The target is a DUF2188 domain-containing protein from Rhodanobacteraceae.

Target sequence: MPRHTIEYHIADMDGSWGIFREGVQIAARTDAADAIAFANFFADRETLIAAHPVRVSADVYLHRELRRMRNAA

Starting nanobody, numbered sequentially along its chain: QWQLVESGGGLVQAGGSLRLSCTASGRDSNVVYDGWYRQTAGNEREWVAFIFINGKTYYADSVKGRFTISRDNAKNTVYLQMNSLKPEDTAVYYCARIAWDEEELTFYHYWGQGTPVTVSS

All structures and outcomes here are computed predictions, and none has been tested by experiment.

Does the binder mutation pair N30Q and F50M weaken or strengthen predicted binding to the target? Neither; it holds about steady. In CDR1, glutamine only grazes target R70, as asparagine does, and in CDR2, methionine takes over the phenylalanine's contact with target A37. A new hydrogen bond from binder E102 to target H63 brings no evident benefit. The starting design remains the current lead.

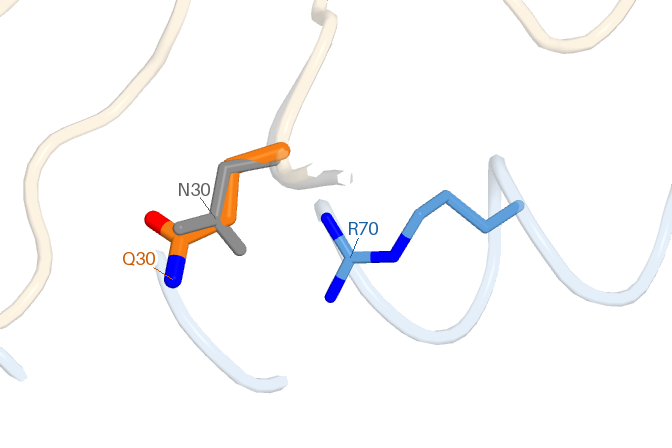
N30Q beside target R70, with the old side chain in gray, the new one in orange and the target in blue. In every panel, a dashed line is a polar contact in that particular model; a bond that most other predictions lack is treated as absent in the text.

Do Y108H and H109T, both in CDR3, loosen or tighten the binder's modelled grip? They tighten it, and this design becomes the current lead. Position 108 has no lasting target contact with either residue, while T109 keeps the histidine's hydrogen bond and packing with target D44. Nearby, binder Y37 leaves target D44 for F41, and binder Y33 picks up target A37. The smaller threonine may let this face settle better, though this design alone cannot separate the two mutations.

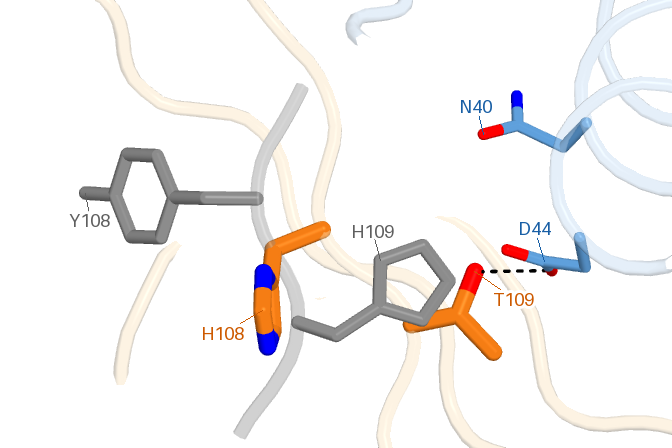
H109T and Y108H, with target N40 and D44.

Does F52L hurt predicted binding? Yes, badly. In the current lead, this CDR2 phenylalanine rests against A33 and I36 on a target helix, whereas leucine reaches only A33. Leucine is hydrophobic too, but it probably lacks the length and flat face needed to cover the patch. The mutation is dropped.

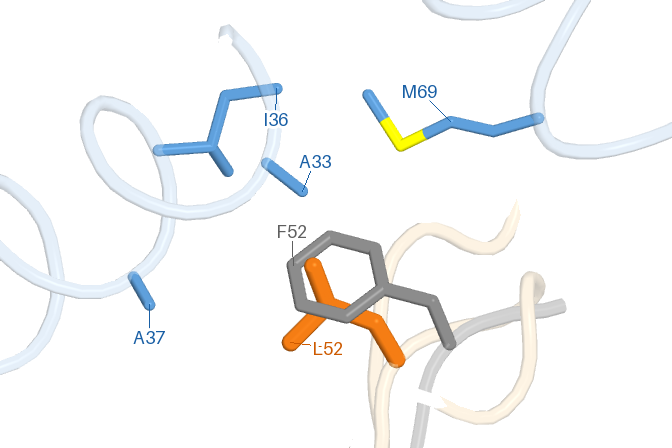
F52L, with target A33, I36, A37 and M69.

Is T57I expected to weaken or strengthen binding? Strengthen it, so I57 joins the current lead. Neither threonine nor isoleucine at this CDR2 position keeps in contact with the target, so the contacts do not explain the gain. An effect on how its binder neighbours K56 and Y58 are held is possible, but that is a guess.

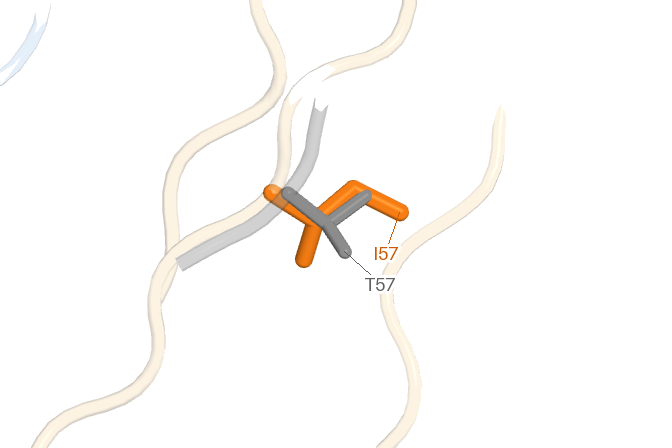
T57I, with no target residue near enough to draw.

Do F52L and Y58R together loosen or tighten the predicted grip? They loosen it greatly, and neither is kept. L52 again falls short of target I36. Also in CDR2, arginine trades the tyrosine's hydrogen bond to target D31 and its contact with A33 for a salt bridge to D34. Since F52L is very costly alone, the arginine's own effect is unclear, but its salt bridge does not rescue the design.

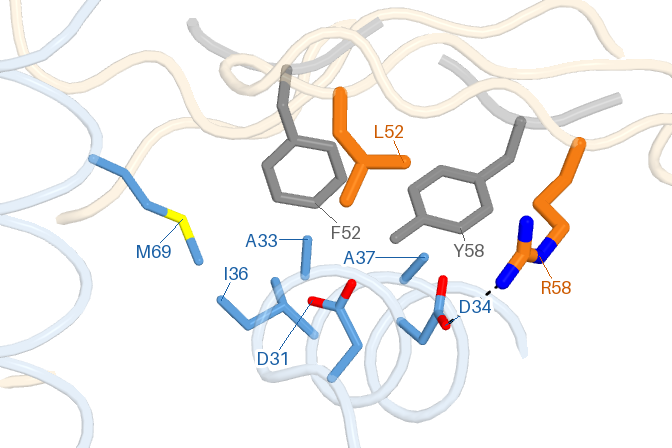
F52L and Y58R, with target D31, A33, D34, I36, A37 and M69.

Does T109H, which restores the starting residue, hurt modelled binding? Yes, severely. Histidine hydrogen bonds to target N40 and D44, but gives up the threonine's packing against D44, and binder Y37 turns from target F41 back to D44. This suggests that threonine matters in the earlier paired gain, and that fit counts for more here than added hydrogen bonding. T109 stays.

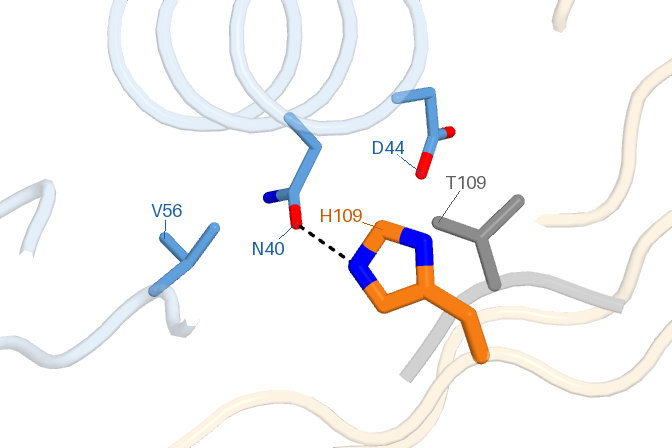
T109H, with target N40, D44 and V56.

Do F52I and L105V weaken or strengthen computed binding? They weaken it sharply, and both are discarded. Isoleucine at 52, like leucine, touches target A33 but misses I36. In CDR3, valine preserves the backbone hydrogen bond to target A58 and the contact with H63. The missing ring at 52 is the likelier cause, although neither mutation is tested alone.

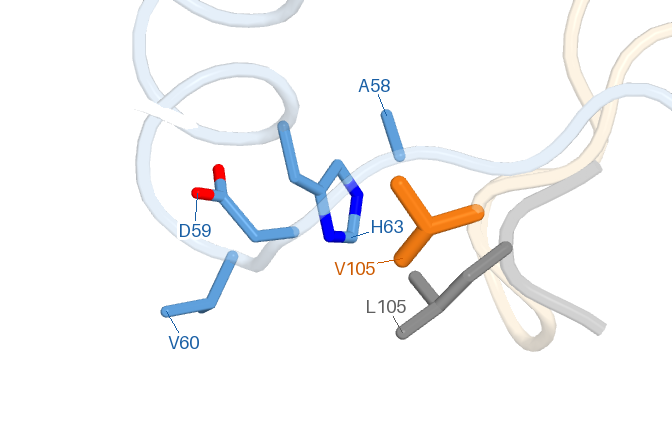
L105V, with target A58, D59, V60 and H63.

Would Y33L loosen or tighten the binder's predicted hold? Loosen it, by a wide margin. The CDR1 tyrosine lies across target I36 and A37, and leucine retains only A37. As at binder position 52, an aromatic ring seems to supply the reach needed to meet target I36. The current lead keeps Y33.

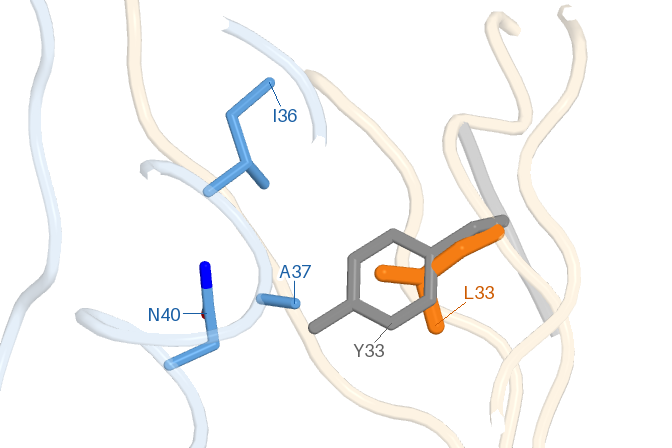
Y33L, with target I36, A37 and N40.

Does E102D hurt predicted binding? No, it is essentially unchanged. The shorter aspartate in CDR3 still leans on target H63 but loses the salt bridge to R70. That bridge apparently adds little, as is common for charge pairs that compete with water. With nothing gained, the current lead keeps E102.

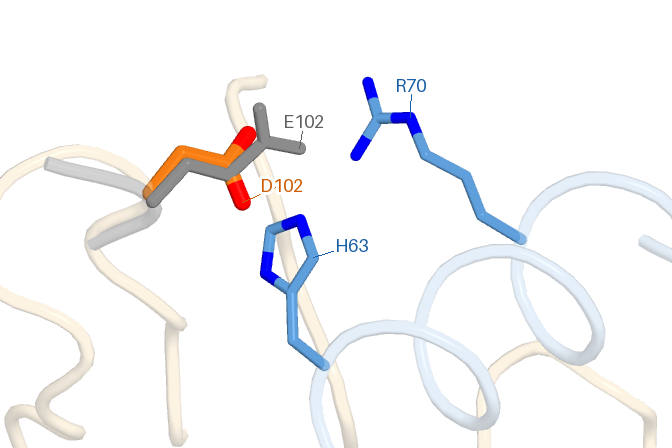
E102D, with target H63 and R70.

Does F107L weaken or strengthen modelled binding? It weakens it and is not carried forward. This CDR3 phenylalanine sits among target I36, N40, V56, L62 and L66, where helices meet a strand. Leucine keeps the backbone hydrogen bond and packing with V56 but loses the rest, which suggests that it underfills a mostly hydrophobic pocket.

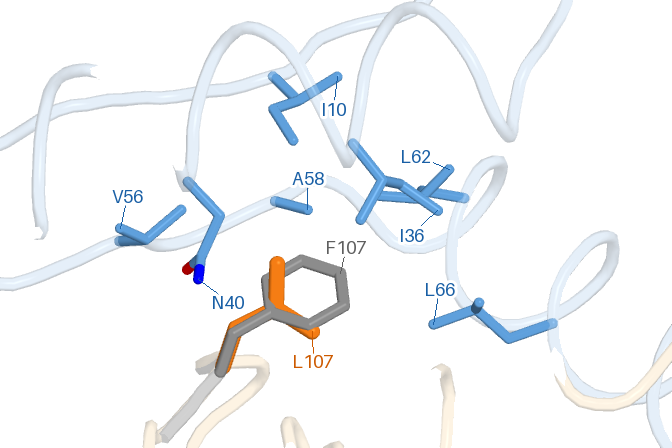
F107L, with target I10, I36, N40, V56, A58, L62 and L66.

Do Y33L and E104D loosen or tighten the computed grip? They loosen it considerably, leaving the current lead as it is. Binder L33 again loses target I36, while position 104 in CDR3 makes no consistent target contact as either acid. Y33L alone causes a large loss, so it probably accounts for this one too.

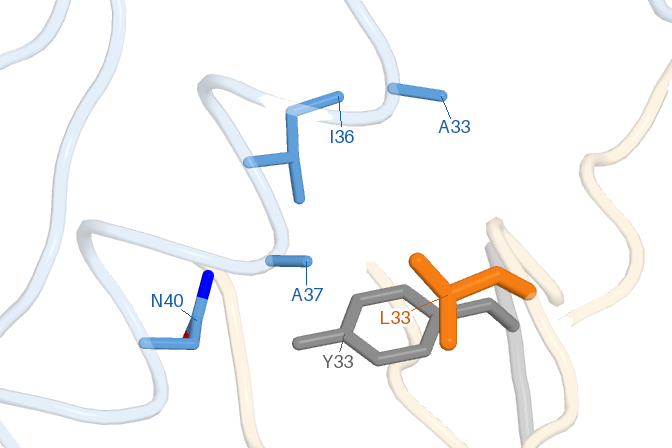
Y33L, with target A33, I36, A37 and N40.

Is T109K expected to hurt binding? Yes, and it is set aside. Lysine forms a salt bridge with target D44 in place of the threonine's hydrogen bond and packing. Meanwhile binder Y37 loses target F41, and binder Y33 loses target A37. The charges match, but the long side chain seems to fit less well than a compact one.

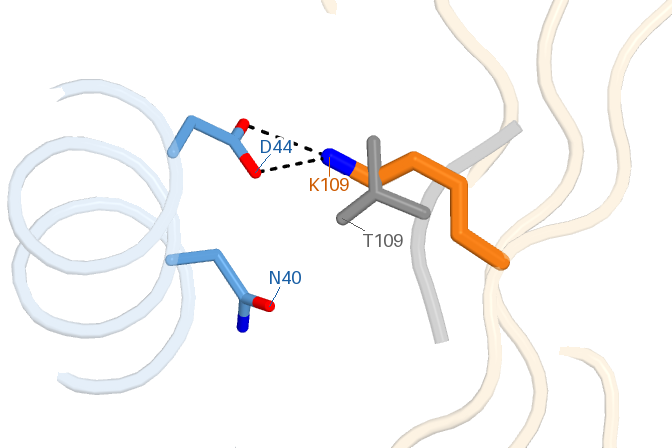
T109K, with target N40 and D44.

Does W100Q weaken or strengthen predicted binding? It weakens it a great deal, so W100 stays. The CDR3 tryptophan covers target A58, H63 and L66 and hydrogen bonds to H63. Glutamine makes hydrogen bonds to target H63 and R70, but of the packing it retains only L66. Polar contacts appear to be a poor substitute for the broad ring.

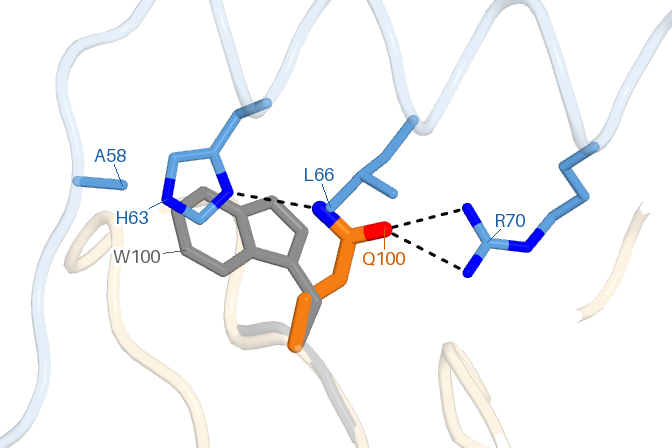
W100Q, with target A58, H63, L66 and R70.

Would W100V loosen or tighten the modelled grip? Loosen it drastically, and it is dropped. Valine touches target L66 but loses A58 and H63, including the hydrogen bond. With both a polar and a small hydrophobic replacement faring poorly, the size and shape of tryptophan look important.

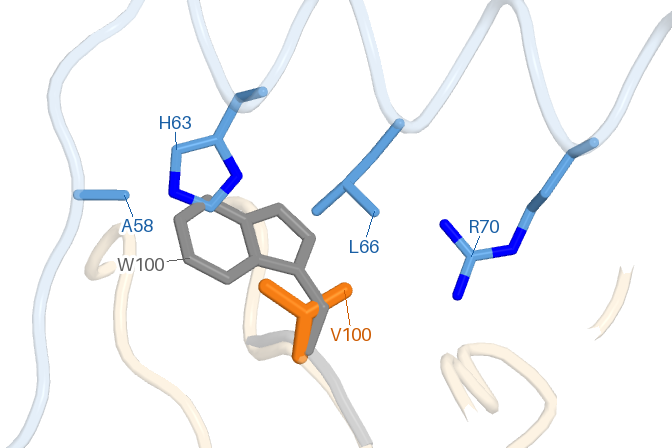
W100V, with target A58, H63, L66 and R70.

Do N30H and T109N hurt computed binding? Yes, and neither is kept. Histidine at 30 rests against target R70 without the hydrogen bond that asparagine makes in the current lead. N109 meets target D44 much as threonine does, while binder W100 loses its hydrogen bond to target H63. The lost bonds may matter, but the cost cannot be assigned to either mutation.

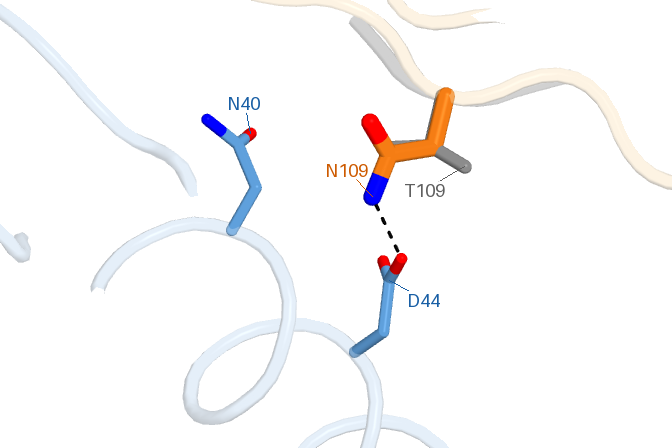
T109N, with target N40 and D44.

Does T106P weaken or strengthen predicted binding? It weakens it severely and is discarded. The CDR3 threonine runs along target strand residues R55, V56 and S57. The proline design has no reliably predicted placement, so its contacts cannot be read. Proline restricts the backbone, and may distort the stretch where binder L105 and F107 pair with that strand.

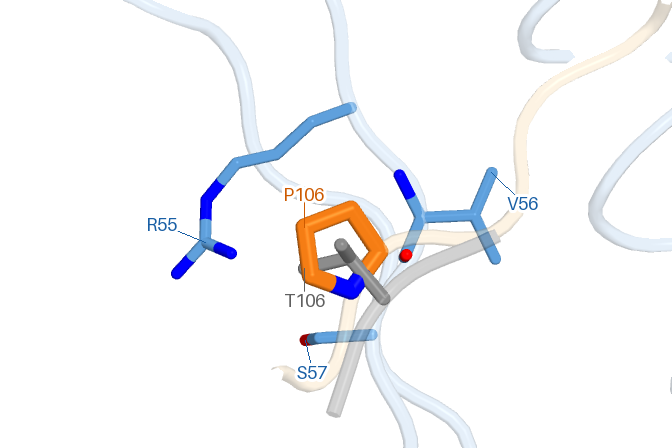
T106P, with target R55, V56 and S57.

Is F107I expected to loosen or tighten the binder's hold? Loosen it greatly, so F107 remains. Isoleucine keeps target I36 and V56, along with the backbone hydrogen bond, but loses N40, L62 and L66. Both aliphatic replacements seem too small to span the pocket, though the contacts do not clearly show why isoleucine fares worse than leucine.

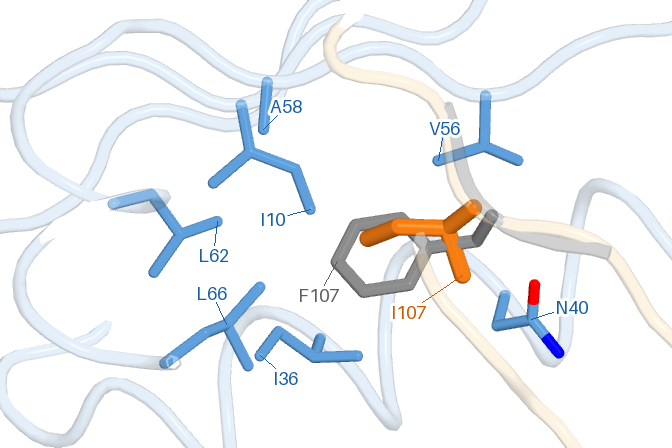
F107I, with target I10, I36, N40, V56, A58, L62 and L66.

Does V32Y hurt modelled binding? Yes, a lot. In the current lead this CDR1 valine touches target I36 and L66. Tyrosine keeps only L66, and binder N54 also loses its contact with target M69. The ring is probably too bulky for this spot, and V32 is retained.

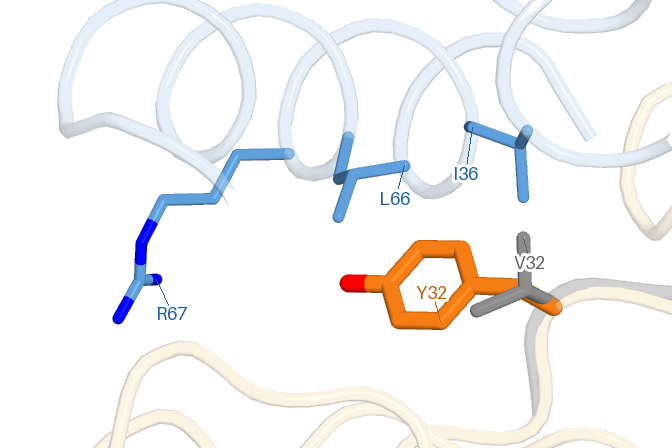
V32Y, with target I36, L66 and R67.

Does A99T weaken or strengthen predicted binding? It strengthens it, and this design becomes the current lead. Position 99 in CDR3 has no persistent target contact before or after, so the contacts offer no explanation. A branched side chain might steady the loop next to binder W100, but that is speculation.

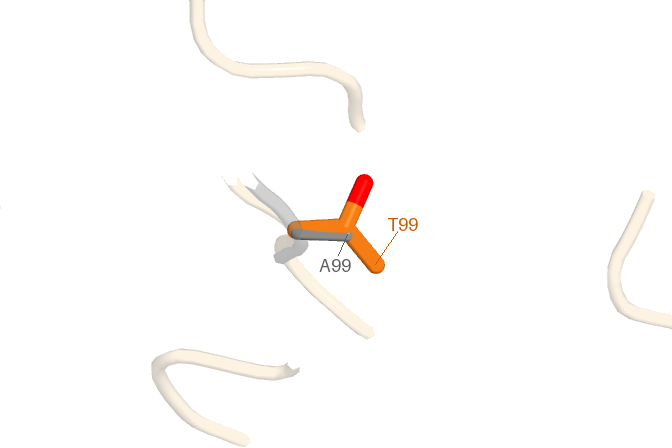
A99T, with no target residue near enough to draw.

Which design is best overall? The one carrying T57I, A99T, Y108H and H109T. It is predicted to bind far better than the starting nanobody, and its interface is modelled with confidence.

Its sequence: QWQLVESGGGLVQAGGSLRLSCTASGRDSNVVYDGWYRQTAGNEREWVAFIFINGKIYYADSVKGRFTISRDNAKNTVYLQMNSLKPEDTAVYYCARITWDEEELTFHTYWGQGTPVTVSS

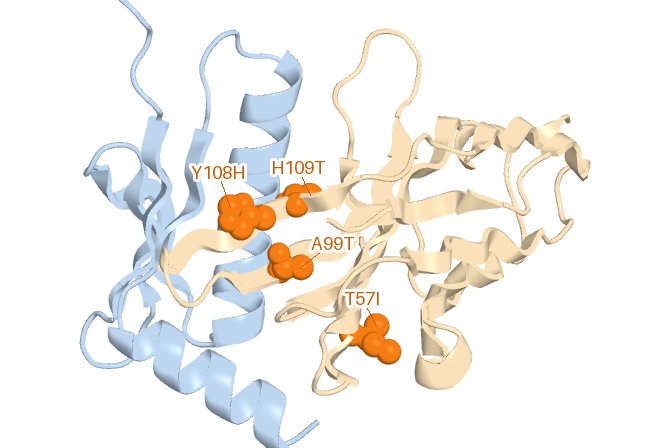
The final complex, with the target in pale blue, the binder in pale orange and the side chains that differ from the start as orange spheres.

What does this target want from a binder? The predictions favor aromatic side chains over its hydrophobic surface: binder Y33 and F52 on the helix around target I36 and A37, binder W100 against target A58, H63 and L66, and binder F107 in the pocket between helices and strand. They also favor a CDR3 backbone that can pair with target V56 and A58, a small hydrophobic residue at binder position 32, and a compact hydrogen bonding threonine at 109, facing target D44. Positions without direct contact are worth exploring too, as binder I57 and T99 show.

The predictions argue against shrinking those aromatics, adding bulk at binder positions 32 or 109, or placing proline at 106. In these designs, a new salt bridge or hydrogen bond generally does not make up for lost packing.